The target is the bacterial ribonuclease VapC.

Target sequence: MPSILVDTGPLYAMADQDDDWHARVVGFLKRSQAELIVSIAVLPEAAYLLATHLGLEAEQKLIHSFVNGEMTLEHLTLQDLQRTLELLNRYAAARIGFVDAAVVATAERLRISRILTTDRRDFSLIRPRHCKAFELLP

Starting antibody Fv, with its heavy chain (HC) and light chain (LC) each numbered sequentially: VH: QVQLVQSGAEVKKPGASVKVSCKASGYTSTSLNANWMRQAPGQGLEWMGWINDQYGGITYADKFQGRVTFTLDTSISTAYMELSRLRSDDTAVYYCARSRGPLRGLPYWGQGTLVTVSS VL: DVVMTQSPLSLPVTLGQPASISCRSSQSLINYKGKNFLHWYLQKPGQSPQLLIYLASNRASGVPDRFSGSGSGTDFTLKISRVEAEDVGVYYCMQALFQPPTFGQGTKLEIK

Predicted starting complex, target first:
């Protein structure tokens, strides 16, 4: 199964039963056997949202999912950061953020075309180098 | 659809306590969260804190720490705010509100509960 | 705490004319993904607040398209293209990036 890059939104939505995306994200993940990859660029934001909106136990569960091998943590390389700068400049008018650009750069390096996200606007605007368009999940 | 119904107006003396209820209905989820705000007469809105039942998350705004307590009764889908050692400047309309994640603001508000503190 | 400053505090408007309300934050409300954690509420006379705009520019469900939000970072604007009688009330901005969430002082919109 092709790997999936996971954005901040689904990491929060998995934990919060009241989130608009909870049922869709959980339902998709129950049906999928794909490896879930999370960029280090995503982790600080996801941890902050979980801690501040749900509580410290939610943040700890996120960290445990990496320690337990349920999700794979991927670092940023200098080449990823070079590509991130190019993307931020190219899409300056659309005002994409650092994290979105870093996720795209990582996807290009790992040749991943599938992104799990709850915010489809920014990822639908970006034309990746390695494929025609991202498959935005769920 | 989704509704938050609060308990009725209360008149209290200084030094007493008040407990305001907020009953939720129309949700598909069994989890319960509440944000609490107040609005003094002719004044703006002030956040008092929040509570949820999923991970024991609870925060009291510093101004109310030690005087306010939030509790939940999930069996009847009701959140409670209790404010103790009431002062005349606690006279306000108290609101509960419920979120649907961090990106959507507070889309659901109760009708408000007027608490009057007078000697 | 993050200070939210609204202007004007009182906004008399002729029916059918546009209105504009400014909200300024003491700190940037943009997070690492480029989202502005700024929401707008309307409190009509005798009612509880109602969400109008979330994340600076997105209309909440059921909000007429004459309402629009814009801005980024520290400066935000709510616009009403044609004011109607039902738009009377107090408008609040709220930041939700930093704990505690904080509100602006409110802008009272009235019909002249």
């Amino acid at each position: 199964m092709p790997s999936i890059l996971v954005d901040t939104g689904p990491l929060y939505a998995m934990a919060d039963q009241d989130d608009d995306w909870h049922a869709r994200v959980v339902g998709f993940l129950k049906r999928s056997q794909a490896e879930l990859i999370v960029s280090i660029a995503v982790l600080p934001e996801a941890a902050y949202l979980l801690a501040t909106h749900l509580g410290l136990e939610a943040e700890q569960k996120l960290i445990h999912s990496f320690v337990n091998g349920e999700m794979t943590l991927e670092h940023l390389t200098l080449q990823d950061l070079q590509r991130t700068l190019e993307l931020l400049n190219r899409y300056a008018a659309a005002r994409i953020g650092f994290v979105d650009a870093a996720v795209v750069a990582t996807a290009e390096r790992l040749r991943i075309s599938r992104i799990l996200t709850t915010d489809r606007r920014d990822f639908s605007l970006i034309r990746p180098r390695h494929c025609k368009a991202f498959e935005l999940l769920p | 659809q989704v509704q938050l119904v609060q308990s009725g107006a209360e008149v209290k003396k200084p030094g007493a306590s008040v407990k305001v209820s907020c009953k939720a209905s129309g949700y598909t989820s069994t989890s319960l969260n509440a944000n609490w705000m107040r609005q003094a007469p002719g004044q703006g809105l002030e956040w008092m804190g929040w509570i949820n039942d999923q991970y024991g998350g609870i925060t009291y705004a510093d101004k109310f720490q030690g005087r306010v307590t939030f509790t939940l009764d999930t069996s009847i889908s009701t959140a409670y705010m209790e404010l103790s050692r009431l002062r005349s400047d606690d006279t306000a309309v108290y609101y509960c509100a419920r979120s649907r994640g961090p990106l959507r603001g507070l889309p659901y508000w109760g009708q408000g509960t007027l608490v009057t503190v007078s000697s | 705490d993050v200070v939210m400053t609204q202007s004007p505090l009182s906004l008399p408007v002729t029916l059918g004319q546009p209105a504009s309300i400014s909200c300024r934050s003491s700190q940037s409300l943009i997070n690492y993904k480029g989202k502005n954690f700024l929401h707008w509420y309307l409190q009509k006379p005798g009612q509880s607040p109602q969400l109008l705009i979330y994340l600076a520019s997105n209309r909440a469900s059921g909000v007429p398209d004459r309402f629009s939000g814009s801005g980024s970072g520290t400066d935000f604007t709510l616009k009403i293209s044609r004011v109607e009688a039902e738009d009377v009330g107090v408008y609040y901005c709220m930041q939700a990036l930093f704990q505690p969430p904080t509100f602006g002082q409110g802008t009272k919109l009235e019909i002249k």

All structures and binding outcomes here are computed predictions rather than measurements.

The first mutant carries HC G57P in CDR-H2, where the glycine forms a backbone-to-backbone hydrogen bond with target L54. It is predicted to bind worse than the starting design. The model cannot place it on the target with confidence, but proline lacks an amide hydrogen and restricts the backbone, so it may disturb both that bond and the shape of the loop.

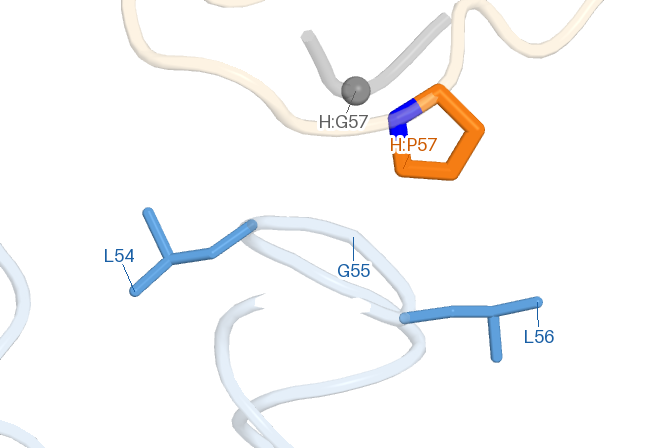
HC G57P laid onto the starting pose beside target L54, G55 and L56, with the old residue in gray, the new in orange and the target's in blue. Here and below, any dashes link polar atoms that lie close in one sampled model; a bond that most other predictions lack is treated as absent in the text.

Two mutations come together next, HC T30S and HC R98Y. The threonine in CDR-H1 only grazes target Q17, whereas the arginine in CDR-H3 forms a salt bridge with target D18. Predicted binding is weaker than for the starting design, and no reliable pose emerges. Loss of the charge pair is the likelier cause, although the two effects are not separated.

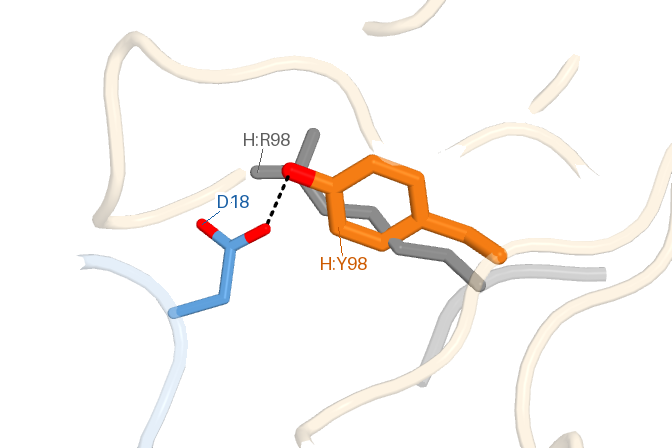
HC R98Y beside target D18.

HC Q54D replaces a CDR-H2 glutamine that hydrogen-bonds to target D16 and to the backbone of target Q17, against which it also rests. The mutation is expected to hurt. Its contacts are uncertain, but aspartate is shorter and would bring a negative charge near target D16 and D18, plausibly exchanging hydrogen bonds for repulsion.

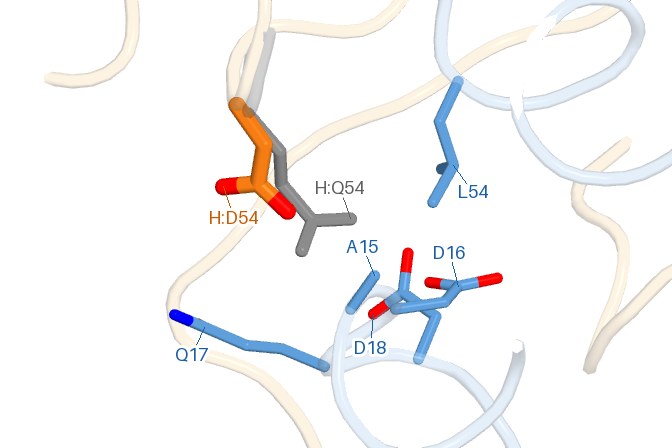
HC Q54D with target A15, D16, Q17, D18 and L54.

In CDR-L3, LC A96T alters an alanine that has no persistent contact with the target. This mutant is predicted to bind better and becomes the best design so far, so the mutation is carried forward. Threonine makes no steady contact either, which leaves the gain unexplained.

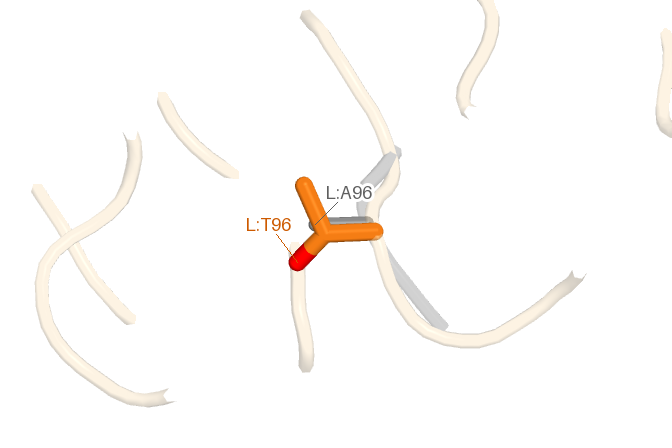
LC A96T, with no target residue near enough to be drawn.

On that background, HC R98L substitutes leucine for the arginine that pairs with target D18. By the model, the mutant is far less likely to bind, and its placement is unresolved. Leucine can offer a carboxylate neither charge nor hydrogen bonds. Since this mutation is made alone, it points more directly than the earlier pair to the importance of the salt bridge.

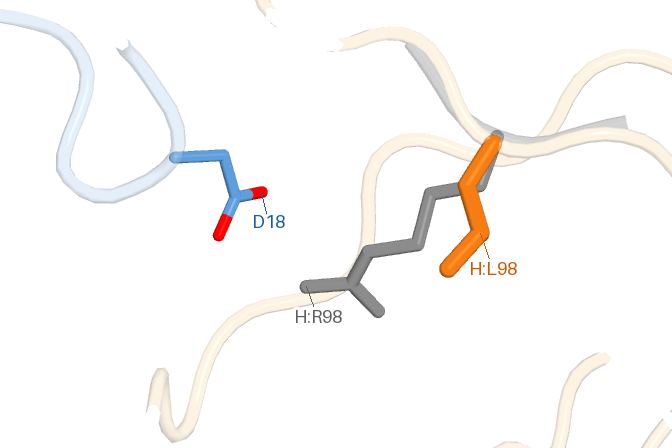
HC R98L beside target D18.

LC G34R changes a CDR-L1 glycine that lightly touches target R95 and G97. Predicted binding is essentially unchanged, and the glycine stays. The arginine lies against target I96 and G97 and hydrogen-bonds to the backbone of target R95, but it also approaches that residue's positive charge. Repulsion may cancel what the added contacts provide.

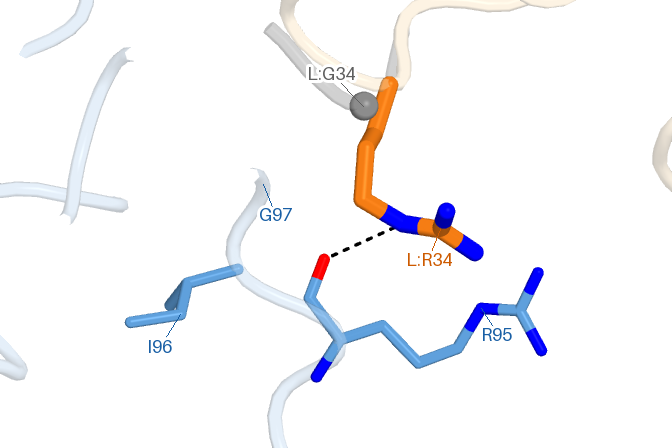
LC G34R with target R95, I96 and G97.

The next mutant combines LC G34D, at the same peripheral glycine, with HC W50S in CDR-H2, where the tryptophan packs against target T52, H53 and L54. Together they are predicted to be harmful. No dependable structure is obtained. Serine could hardly cover the helical surface occupied by the indole ring, which suggests lost packing, but a contribution from the aspartate cannot be excluded.

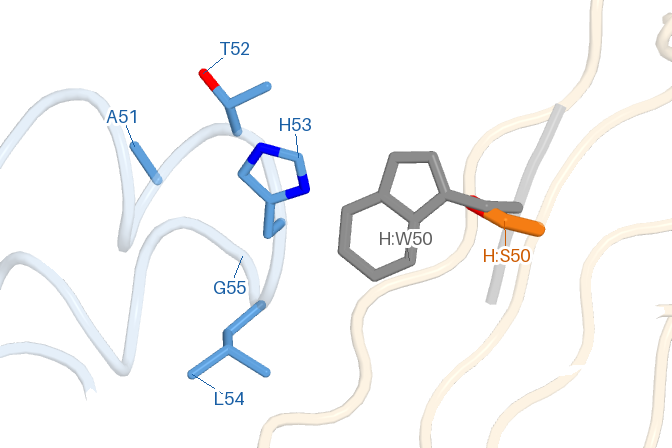
HC W50S with target A51, T52, H53, L54 and G55.

HC Y55D replaces a CDR-H2 tyrosine that hydrogen-bonds to the backbone of target A15 and nestles among target A15, L54, E57, A58 and K61. Predicted binding is much weaker than for the best design so far. The model settles on no clear pose. Aspartate probably forfeits both the ring's packing and the hydroxyl's reach, while placing a negative charge near target E57.

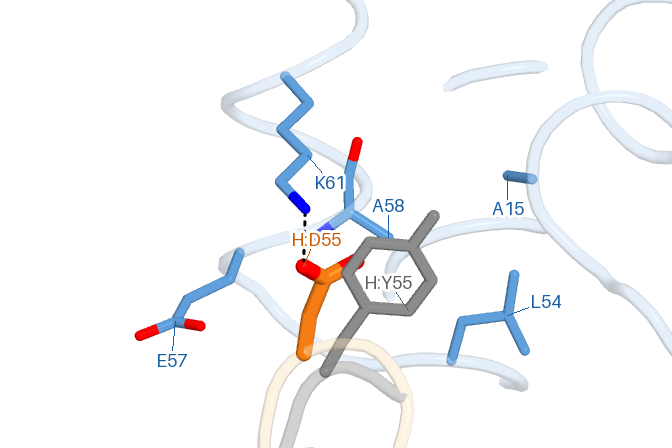
HC Y55D among target A15, L54, E57, A58 and K61.

At the neighboring position, HC G56N gives a side chain to a residue with no consistent target contact. The mutation is expected to help, and it joins LC A96T in the best design so far. The asparagine only brushes target E57. Its amide could donate a hydrogen bond to that carboxylate, although so light a contact supports only a tentative explanation.

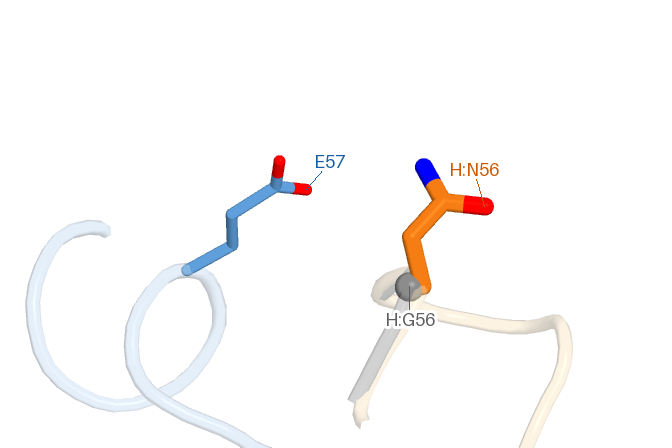
HC G56N beside target E57.

LC Q99H alters a CDR-L3 glutamine that rests on target T52 and hydrogen-bonds to its backbone. The mutant is predicted to bind worse. Histidine makes only glancing contact with target Y48 and T52, and the hydrogen bond is gone. Its rigid ring presumably cannot put a donor where the flexible glutamine does.

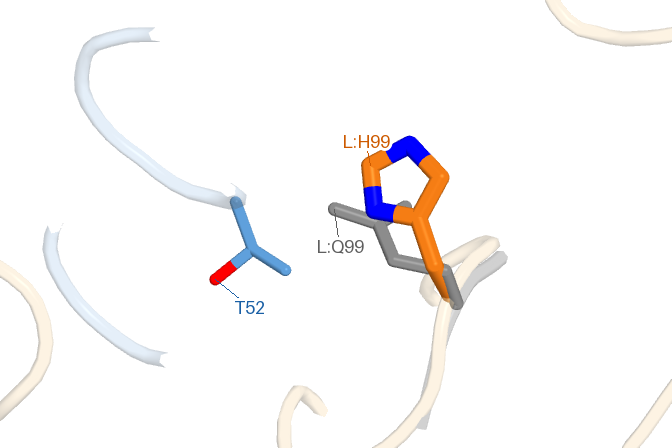
LC Q99H beside target T52.

HC N33S and LC N31F are then introduced together. The HC asparagine, in CDR-H1, hydrogen-bonds to target D18, and the LC asparagine, in CDR-L1, to target E45. Predicted binding is far stronger, and both mutations pass into the best design so far. The phenylalanine packs against target E45, Y48 and L49, while the serine keeps only marginal contact with target D18. Elsewhere, HC S29 and the backbone of HC T30 gain hydrogen bonds to target Q17, and HC W50 gains contact with target G55. HC S31 loses its contacts with target Q17 and D18, and HC Q54 its hydrogen bond to target D16. An aromatic ring covering a largely hydrophobic helix face is an attractive explanation, but the rearranged HC contacts may also matter, and neither mutation can be credited alone.

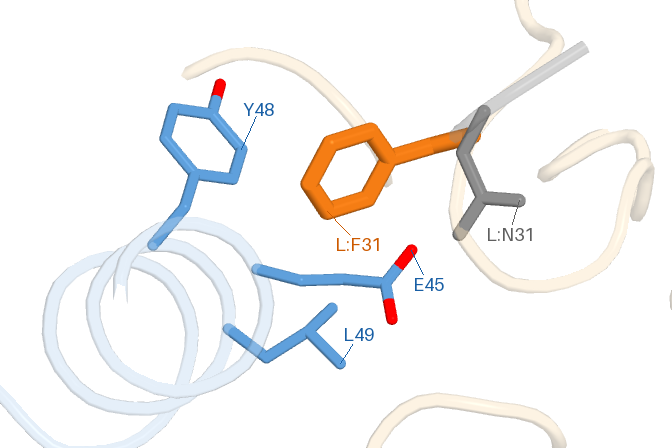
LC N31F with target E45, Y48 and L49.

LC K35I exchanges a CDR-L1 lysine, salt-bridged to target D119, for isoleucine. This is predicted to be very harmful. The isoleucine has no lasting contact with the target. HC S31 regains its hydrogen bond to target D18 and HC R104 packs against target D20, while HC T30 loses its backbone bond to target Q17. These shifts apparently do little to replace the charge pair.

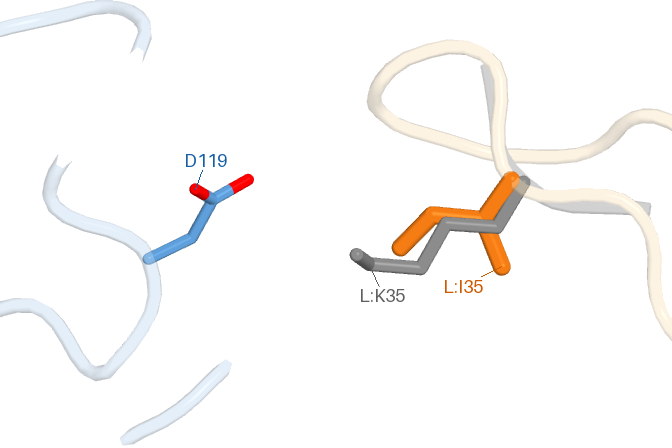
LC K35I beside target D119.

In CDR-H2, HC N52R replaces an asparagine that hydrogen-bonds to the backbone of target L54. By the model, the mutant is about as likely to bind as the best design so far, which is retained. The arginine forms a salt bridge with target D16 and lies against target L54. HC S31 recovers its contacts with target Q17 and D18, but HC S29 and the HC T30 backbone lose their hydrogen bonds to target Q17. Gains and losses seem to balance.

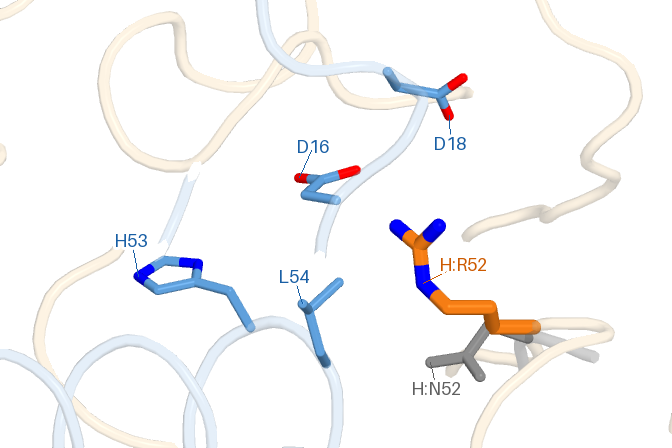
HC N52R with target D16, D18, H53 and L54.

LC T96K revisits the CDR-L3 threonine, which by now faintly touches target T52 and H53. The mutation is predicted to be harmless but brings no advantage, so the threonine remains. Lysine merely skims target H53 and finds no acidic partner on the target, consistent with a position that contributes little direct contact.

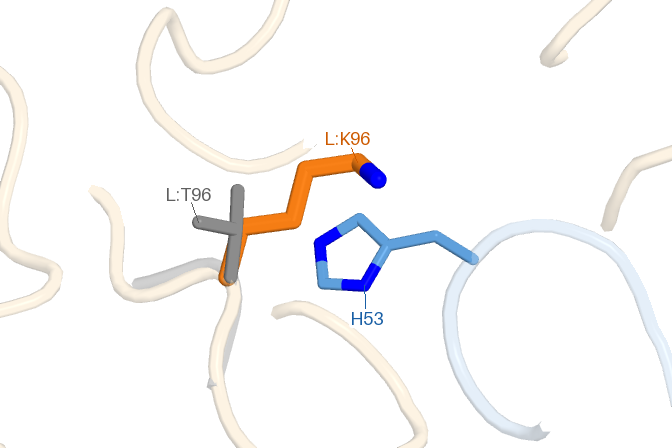
LC T96K beside target H53.

HC R98K places lysine at the CDR-H3 position where arginine pairs with target D18. Predicted binding stays about the same, and the arginine is kept. Lysine preserves the salt bridge. Nearby, HC S31 gains a hydrogen bond to target D18, while target Q17 loses its packing with HC S29 and its bond to the HC T30 backbone. Set beside the leucine and tyrosine mutants, this suggests that positive charge matters more here than the particular shape of arginine.

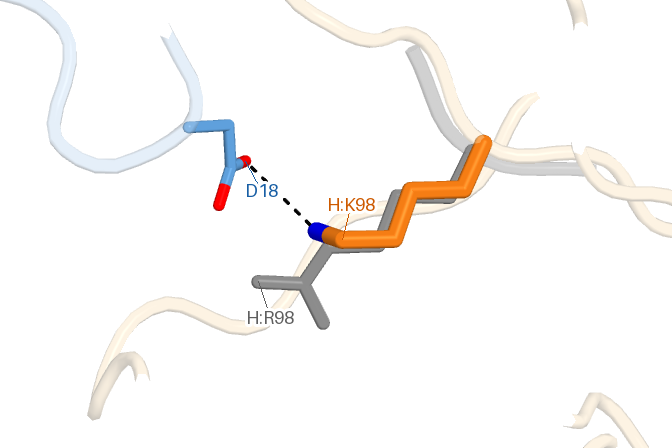
HC R98K beside target D18.

LC F98I changes a CDR-L3 phenylalanine that has only slight contact with target Y48. It is expected neither to help nor to hurt and is not carried forward. Isoleucine touches the same tyrosine just as lightly, and LC Y32 loses its packing against target E45. The ring at LC position 98 probably does little that another bulky hydrophobic group cannot.

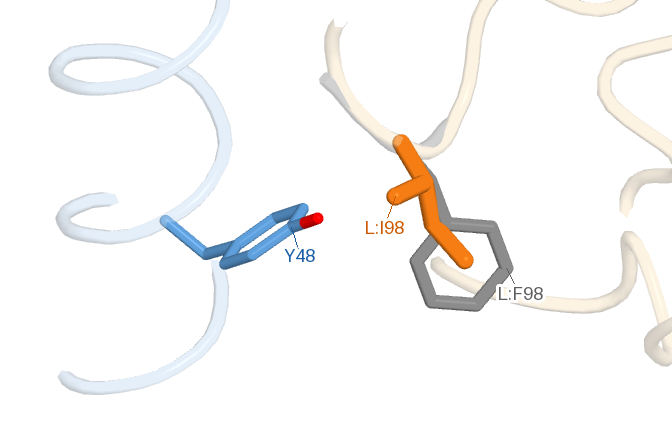
LC F98I beside target Y48.

The best design overall carries HC N33S, HC G56N, LC N31F and LC A96T. It is predicted to bind far better than the starting design, and its interface is modeled with confidence.

Final sequence: VH: QVQLVQSGAEVKKPGASVKVSCKASGYTSTSLSANWMRQAPGQGLEWMGWINDQYNGITYADKFQGRVTFTLDTSISTAYMELSRLRSDDTAVYYCARSRGPLRGLPYWGQGTLVTVSS VL: DVVMTQSPLSLPVTLGQPASISCRSSQSLIFYKGKNFLHWYLQKPGQSPQLLIYLASNRASGVPDRFSGSGSGTDFTLKISRVEAEDVGVYYCMQTLFQPPTFGQGTKLEIK

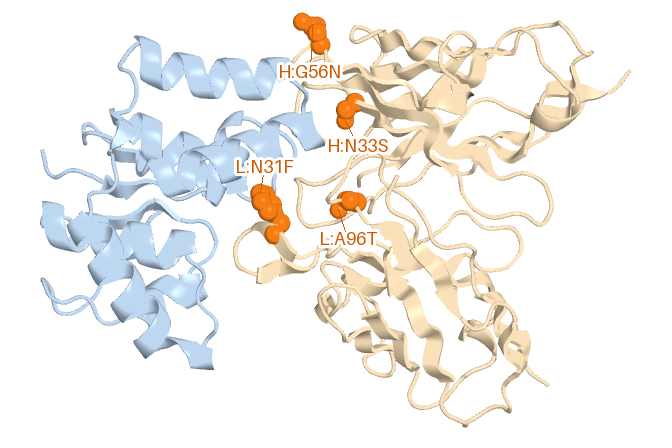
The final complex, with the target in pale blue, the binder in pale orange and the side chains that differ from the start as orange spheres.

The predictions favor a binder that meets the acidic loops of VapC with positive charge. The clearest cases are arginine or lysine at HC position 98, facing target D18, and LC K35, facing target D119. In the final model, HC R100 and R104 also pair with target D20, and LC K33 with target D7 and D100, though no mutant tests them. Against the target's helices, the predictions favor aromatic side chains, most clearly HC Y55 on target A15, L54, E57 and A58. HC W50 on target H53 and L54, and LC F31 on target E45, Y48 and L49, fit this pattern, with support only from paired mutations. Neutral amides suit HC position 54, LC position 99 and HC position 56, where the asparagine hydrogen-bonds to target E57 in the final model.

By the model, the changes to avoid are hydrophobic replacements for HC R98 or LC K35, aspartate at HC positions 54 and 55, proline at HC position 57 and histidine at LC position 99. LC position 98 tolerates isoleucine, and LC position 96 favors threonine over alanine while accepting lysine. Extra positive charge brings no automatic gain in predicted binding, and appears to offer little where it approaches a like charge or displaces existing hydrogen bonds.